The target was a single-stranded DNA-binding protein from Enterococcus, possibly just one domain of it. Its site was a largely helical surface mixing positively charged side chains with aromatic and aliphatic ones.

Target sequence: LWFNQYCNLRETTYMRRADLFYQLINELDNLLVNDEFMISDMFKGFVWKKVSKADRLWLGREFLNKVKNNEVKNIKIMEKTSSNKQMYKKI

Starting design, a 90-residue minibinder: SLSKAERRKIIRNAISKGREMLRAFAQGKSAEELYALRNILLIIIEILARISDKKPDDDDDDDLDDIFLFLFDFESDVESLLEEKEEEEQ

Backbone model:
Amino acid sequence: LWFNQYCNLRETTYMRRADLFYQLINELDNLLVNDEFMISDMFKGFVWKKVSKADRLWLGREFLNKVKNNEVKNIKIMEKTSSNKQMYKKI
Amino acid sequence: SLSKAERRKIIRNAISKGREMLRAFAQGKSAEELYALRNILLIIIEILARISDKKPDDDDDDDLDDIFLFLFDFESDVESLLEEKEEEEQ
């Protein structure tokens, strides 16, 4: 059935996204209070380079929304850099 | 003439209004229709992601980024509506 095909795609997508998000959240525990960061800082360069553009955009949007909704705590939203990258601060 | 930044802002505003209209339209749909819509969105996102991955790394496309962000926002809207429908049915 088409449902089984779409269930596999959905599960694969959700698992990949969850892995990225939890990798990011776990790395935040290594920050000191007042450390500033952008999401790409929380991954090794060769790992981040292999993350697709779509997943990088999804992760950025999802993390920003969860910080705004207080689902991710102790993170302050900072102004974007001159290159339009969203910055955050551990508080 | 309008700058690149001004044109992109106009496009983003149009996308934002379009998202509001689509959310209102989706709100009138059944849970079954919303499940189908969610599946279609995931397929569209996957196709666009594969197309995006084939482009040169130095070819940033602001319009493609805006399309992805719209799709992710609408995907989230559909998920929220599904949660509402499932609660109403219980």

Structures and binding changes alike were computed by modelling each mutant, and none was measured. Each mutant was built from, and compared with, the best design so far, called the parent sequence. Residues belong to the binder unless assigned to the target.

## Mutant 1: N39D, L69R, D73A

Asn39, in helix 2, lay against target Tyr6. In helix 3, Leu69 and Asp73 touched target Arg61, the aspartate forming a salt bridge. With N39D, L69R and D73A, the predicted interaction was greatly weakened. No reliable binding arrangement emerged. Removing an acid and adding a positive charge beside target Arg61 may have turned attraction into repulsion.

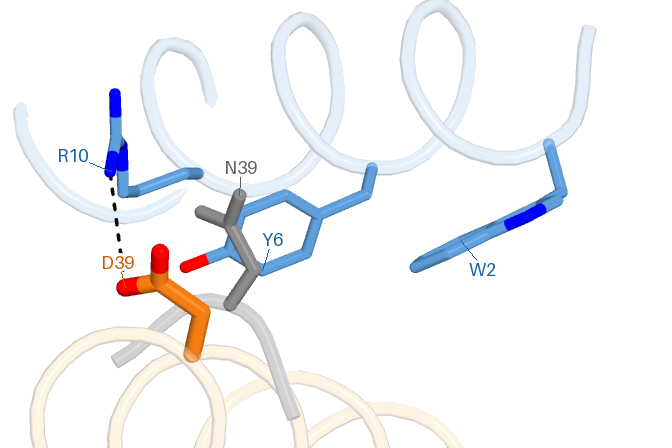
N39D with target Trp2, Tyr6 and Arg10; the old side chain is gray, the new one orange and the target's residues blue. These views use one predicted model apiece and draw its polar contacts as dashes; a bond that most other predictions lack is treated as absent in the text.

## Mutant 2: L69V, E75N

Leu69 rested on target Arg61, while Glu75, also in helix 3, paired with target Arg17. For the binder carrying L69V and E75N, predicted association was strongly disfavored relative to the parent sequence. The model could not place it reliably. Valine has less reach and asparagine no charge, so both contacts may have suffered.

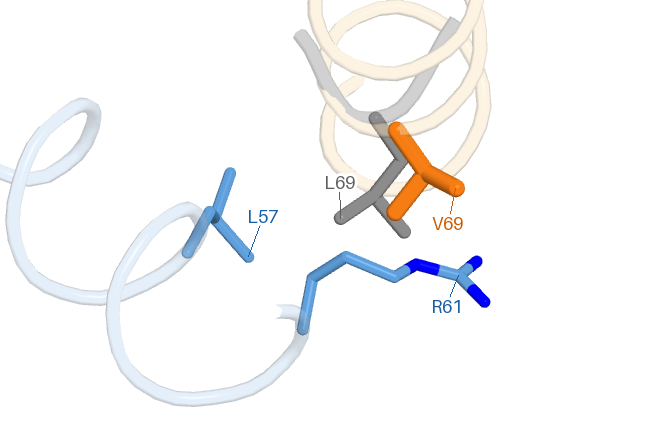
L69V with target Leu57 and Arg61.

## Mutant 3: R38Y, L69R

Arg38, in helix 2, sat near the like charge of target Arg10, and Leu69 met target Arg61. The R38Y, L69R mutant was predicted to bind far less strongly than the parent sequence. Its position was uncertain. One arginine pairing was removed, but another was probably created at target Arg61.

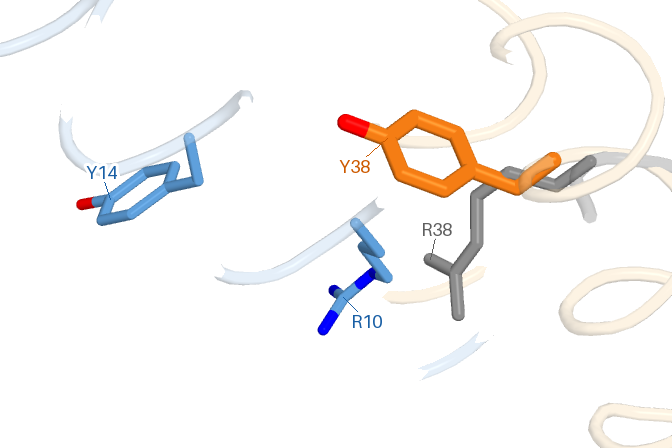
R38Y with target Arg10 and Tyr14.

## Mutant 4: A49E, D60N, D73E

Ala49, in helix 2, grazed target Ala54. Loop residue Asp60 formed a salt bridge with target Lys53, as Asp73 did with target Arg61. The modelled complex bearing A49E, D60N and D73E was likely much looser than the parent's. With no dependable structure, neutralizing one acid, lengthening another and crowding target Ala54 all remained possible causes.

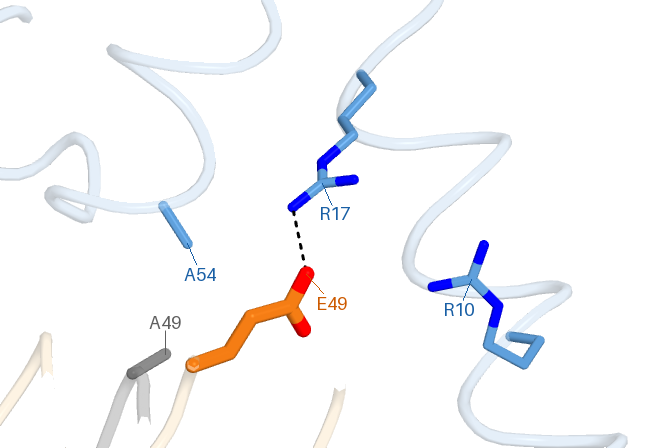
A49E with target Arg10, Arg17 and Ala54.

## Mutant 5: I45V, D65N, F72Q

Ile45, in helix 2, brushed target Arg17. In helix 3, Asp65 paired with target Lys53 and touched target Leu57, while Phe72 covered target Ala54, Leu57 and Trp58. The bottom line on I45V, D65N and F72Q was much poorer predicted binding. No convincing complex formed. Polar glutamine probably suited that hydrophobic patch badly, and asparagine could not sustain a salt bridge.

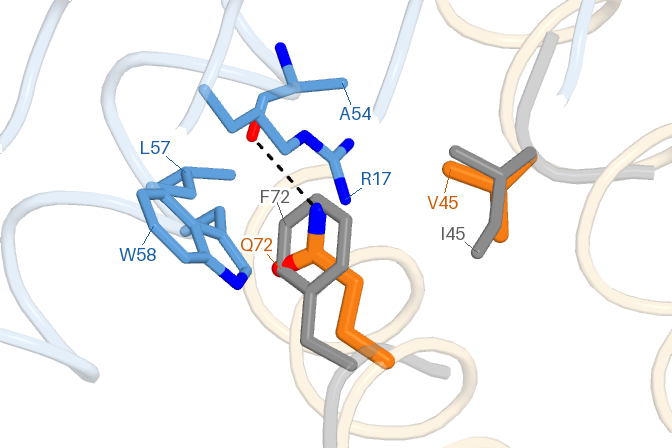
F72Q and I45V with target Arg17, Ala54, Leu57 and Trp58.

## Mutant 6: I15L, S76D

Neither Ile15 in helix 1 nor Ser76 in helix 3 touched the target consistently. In the I15L, S76D mutant, the predicted interaction was strengthened, and it became the parent sequence.

Leu15 made no lasting contact, but Asp76 formed a salt bridge with target Arg61, despite the like charge of target Glu62 nearby. Phe72 now leaned on that arginine, while Asp73 lost its packing there but kept its salt bridge. The added charge pair was the likeliest explanation, although I15L could have helped through the fold.

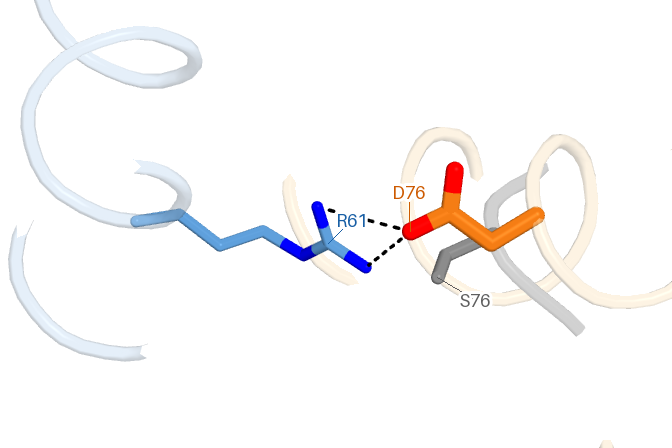
S76D with target Arg61.

## Mutant 7: D61W, E75Y

Loop residue Asp61 only skimmed target Lys53, whereas Glu75 paired with target Arg17. With D61W and E75Y, predicted association was heavily disfavored relative to the parent sequence. The binder found no clear placement. Trading acids for bulky aromatics probably cost attraction to this basic surface.

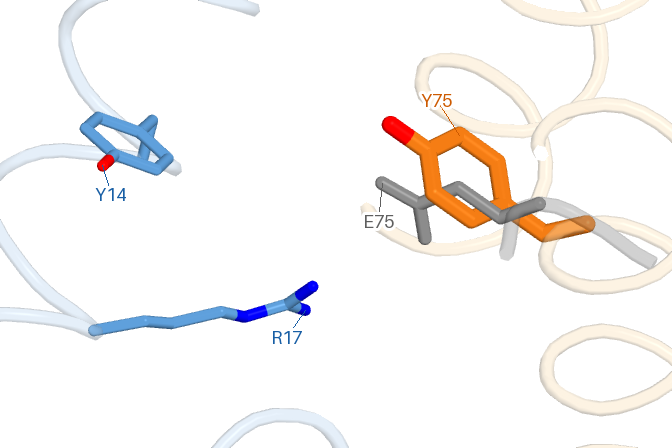
E75Y with target Tyr14 and Arg17.

## Mutant 8: D73Y, E75S

Asp73 and Glu75 formed salt bridges with target Arg61 and Arg17, respectively. The D73Y, E75S mutant was expected to bind much less strongly than the parent sequence. Its modelled arrangement was unreliable. Tyrosine and serine can hydrogen-bond, but their uncharged hydroxyls were probably poor replacements for carboxylates.

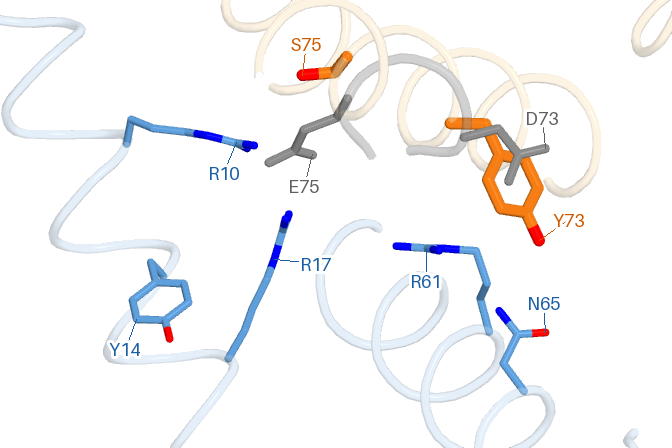
D73Y and E75S with target residues including Tyr14, Arg17 and Arg61.

## Mutant 9: K29Q, R38L

Lys29, in a loop, had no regular target partner, and Arg38 lay against target Arg10 despite their shared charge. The computed complex bearing K29Q and R38L was likely far looser than the parent's. The binder sat differently, with neither new residue in sustained contact. Removing a repulsion would ordinarily help, so the contacts left this result unexplained.

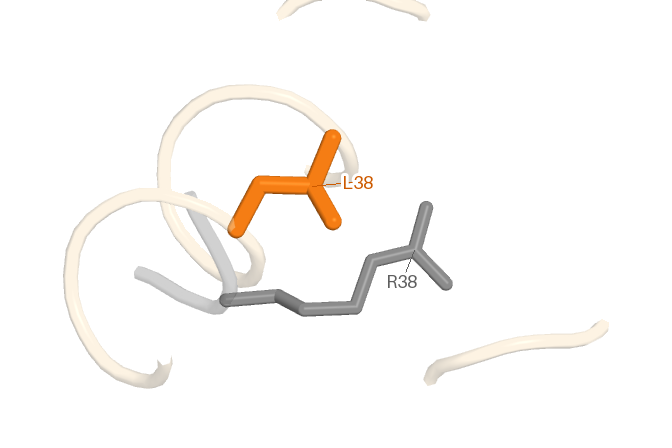
R38L, with the old binder laid onto the new pose and no target residue close enough to draw.

## Mutant 10: Y35N, A49N

In helix 2, Tyr35 made no consistent contact and Ala49 just reached target Ala54. For Y35N and A49N, predicted binding came out about the same, and the parent sequence was kept. Asn35 grazed target Arg10, Asn49 nestled against target Ala54 and hydrogen-bonded to its backbone, and Phe72 also met that alanine. The new hydrogen bond may only have repaid the cost of shedding water.

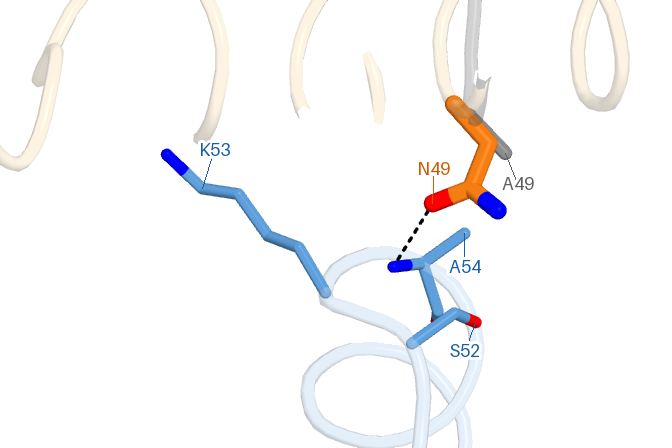
A49N with target Ser52, Lys53 and Ala54.

## Mutant 11: L42H, D57M, E75R

Leu42, in helix 2, lay across target Arg10 and Tyr14, loop residue Asp57 had no stable partner, and Glu75 paired with target Arg17. With L42H, D57M and E75R, the predicted interaction was severely weakened. No trustworthy structure resulted. Charge reversal opposite target Arg17 was a plausible cause, as was making a hydrophobic contact polar.

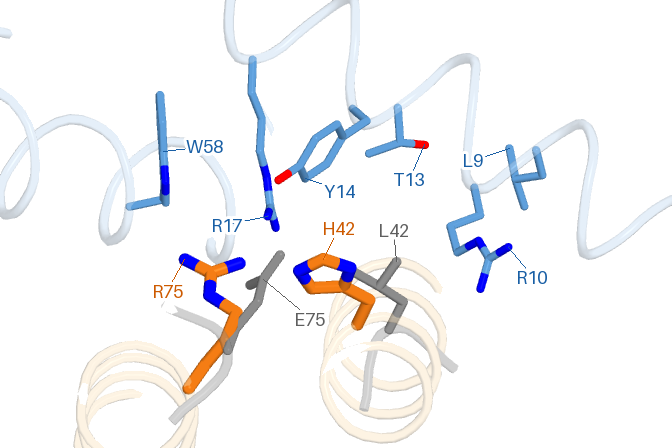
L42H and E75R with target residues including Arg10, Tyr14 and Arg17.

## Mutant 12: L42M, I43L, I45Y

Along helix 2, Leu42 contacted target Arg10 and Tyr14, while Ile43 and Ile45 lightly touched target Leu9 and Arg17, respectively. For L42M, I43L and I45Y, predicted association was strongly disfavored relative to the parent sequence.

Yet contacts multiplied. Met42 added target Thr13, and Leu43 packed against target Tyr6 and Leu9. Tyr45 met target Thr13, Arg17 and Ala54 and hydrogen-bonded to target Asp55. Asn39 and Glu46 gained polar contacts too. None of this explained the loss, a reminder that more contact need not mean a better fit.

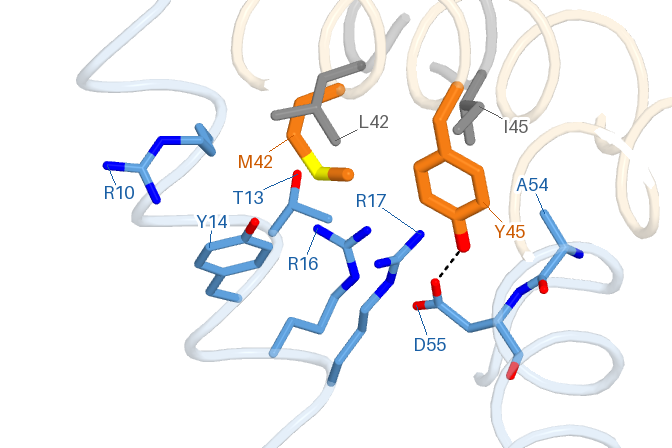
L42M and I45Y with target residues including Arg10, Thr13, Arg17 and Asp55.

## Mutant 13: R38L, L69Y, E79L

Arg38 pressed against target Arg10, Leu69 rested on target Arg61, and Glu79, in helix 3, hydrogen-bonded to target Tyr14. The R38L, L69Y, E79L mutant was predicted to bind more strongly than the parent sequence and replaced it.

Leu38 kept its contact without the repulsion, Tyr69 spanned target Leu57 and Arg61, and Leu79 only brushed target Tyr14. Tyr35 and Asn39 engaged target Arg10, and Ile43 replaced Glu46 against target Leu9. Broader aromatic packing and relief of repulsion may both have helped, but R38L had also appeared in the much poorer mutant 9, so its value was uncertain.

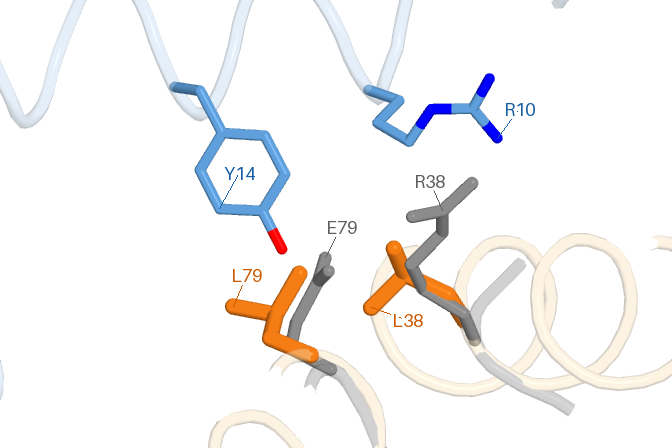
R38L and E79L with target Arg10 and Tyr14.

## Mutant 14: N39D, I43M, E83A

Asn39 hydrogen-bonded to target Arg10, Ile43 sat against target Leu9, and Glu83, in helix 3, had no regular contact. The modelled complex bearing N39D, I43M and E83A was likely no different in strength, so the parent sequence stayed. Asp39 formed a salt bridge with target Arg10, Met43 kept the hydrophobic contact, and Ala83 remained unengaged. Both interface substitutions apparently filled existing roles.

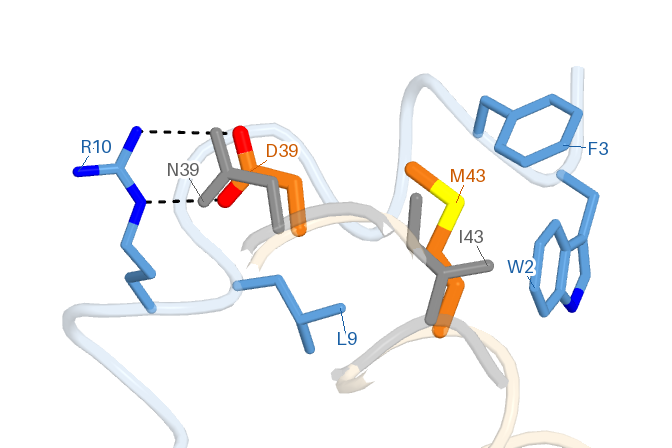
I43M and N39D with target Trp2, Phe3, Leu9 and Arg10.

## Mutant 15: E46Q, A49N

In helix 2, Glu46 and Ala49 made marginal contact with target Arg16 and Ala54, respectively. The verdict on E46Q and A49N was far poorer predicted binding.

Asn49 again hydrogen-bonded to the backbone of target Ala54, but Gln46 lost touch and the binder shifted. Tyr35, Leu38 and Asn39 all left target Arg10, with Tyr35 moving to target Trp2, Phe3 and Tyr6. Since A49N had been tolerated in mutant 10, losing the charge of Glu46 was the likelier cause.

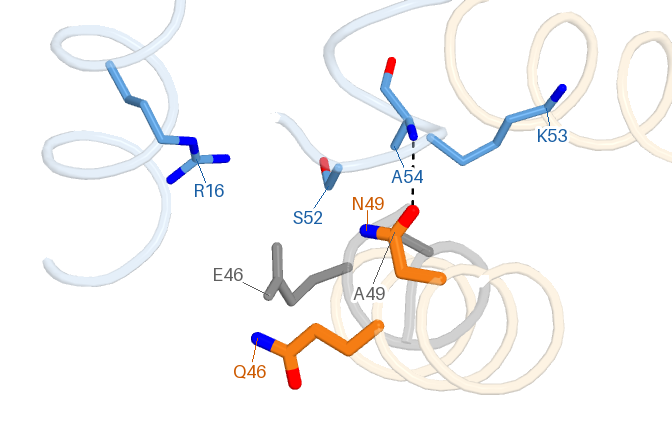
A49N and E46Q with target Arg16, Ser52, Lys53 and Ala54.

## Mutant 16: Y35N, A49N, F68L

Tyr35 lay on target Arg10, Ala49 grazed target Ala54, and Phe68, in helix 3, covered target Ala54 and Leu57. With Y35N, A49N and F68L, the predicted interaction was roughly preserved, and the parent sequence was retained.

Asn35 hydrogen-bonded to target Arg10, Leu68 kept the same partners, and Phe72 gained target Ala54. Asn49 hydrogen-bonded to target Ser52 and the backbone of target Lys53 and Ala54, while Asp53 lost its contacts with target Ser52 and Lys53. These gains and losses may have cancelled.

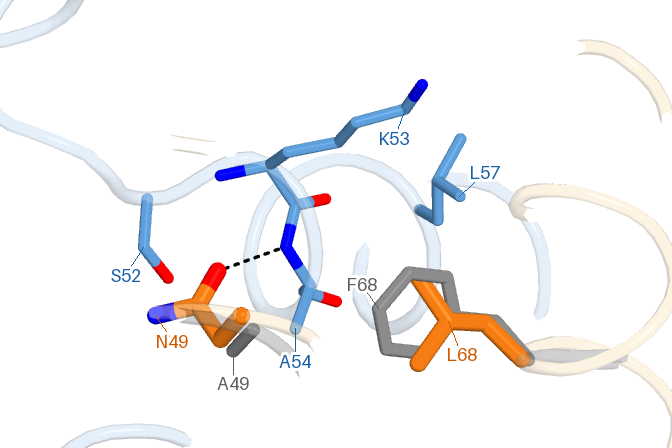
F68L and A49N with target Ser52, Lys53, Ala54 and Leu57.

## Mutant 17: L42F, F72V

Leu42 contacted target Arg10 and Tyr14, and Phe72 spanned target Leu57, Trp58 and Arg61. For L42F and F72V, predicted association was sharply disfavored relative to the parent sequence. The model settled on no clear arrangement. Both residues stayed hydrophobic, suggesting a problem of shape, with phenylalanine too bulky or valine too short.

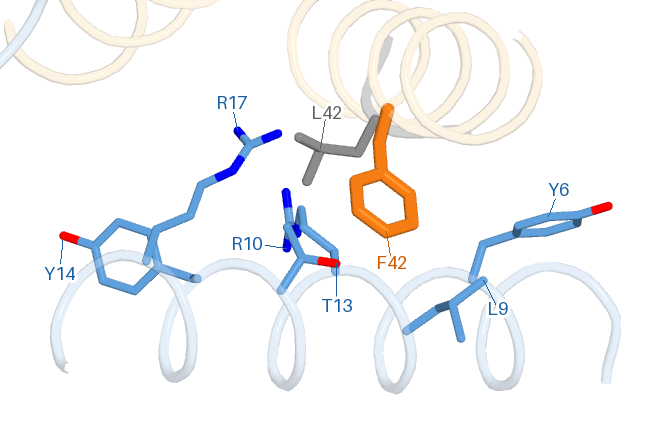
L42F with target residues including Leu9, Arg10, Thr13 and Tyr14.

## What this target wants

The best design was mutant 13, carrying I15L, R38L, L69Y, S76D and E79L. Its interface was modelled with confidence, and its predicted binding far exceeded that of the starting design.

Final sequence: SLSKAERRKIIRNALSKGREMLRAFAQGKSAEELYALLNILLIIIEILARISDKKPDDDDDDDLDDIFYFLFDFEDDVLSLLEEKEEEEQ

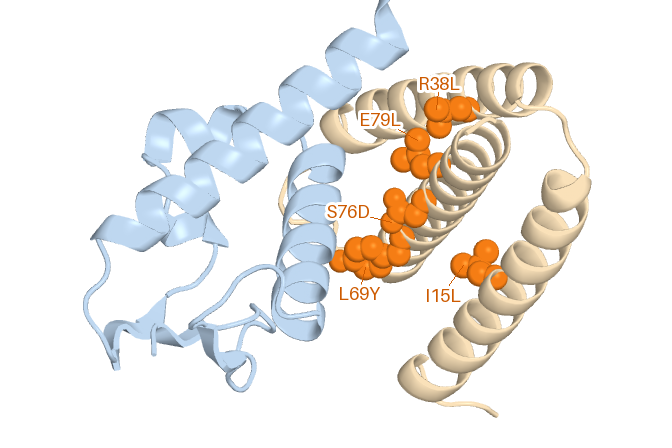
The final complex, with the target pale blue, the binder pale orange and side chains that differ from the start as orange spheres.

The predictions favored acids facing the target's basic residues: Asp65 at target Lys53, Glu75 at target Arg17 and Tyr14, and Asp73 and Asp76 at target Arg61. Glu46 also seemed worth keeping near target Arg16. Alongside these, they favored hydrophobic cover over target Ala54, Leu57, Trp58 and the stalk of Arg61, supplied by aromatics at 69 and 72 and phenylalanine or leucine at 68.

On helix 2, they favored Leu38 and Leu42 against target Arg10, with asparagine or aspartate at 39 as its polar partner. Isoleucine or methionine at 43 suited target Leu9, and Asp53 met target Ser52 and the neighboring backbone.

Because substitutions always came in groups, individual effects remained inferences. Still, the predictions argued against placing arginine opposite the target's arginines, shortening the side chains at 69 or 72, and replacing Leu42, Ile45, Asp73 or Glu75.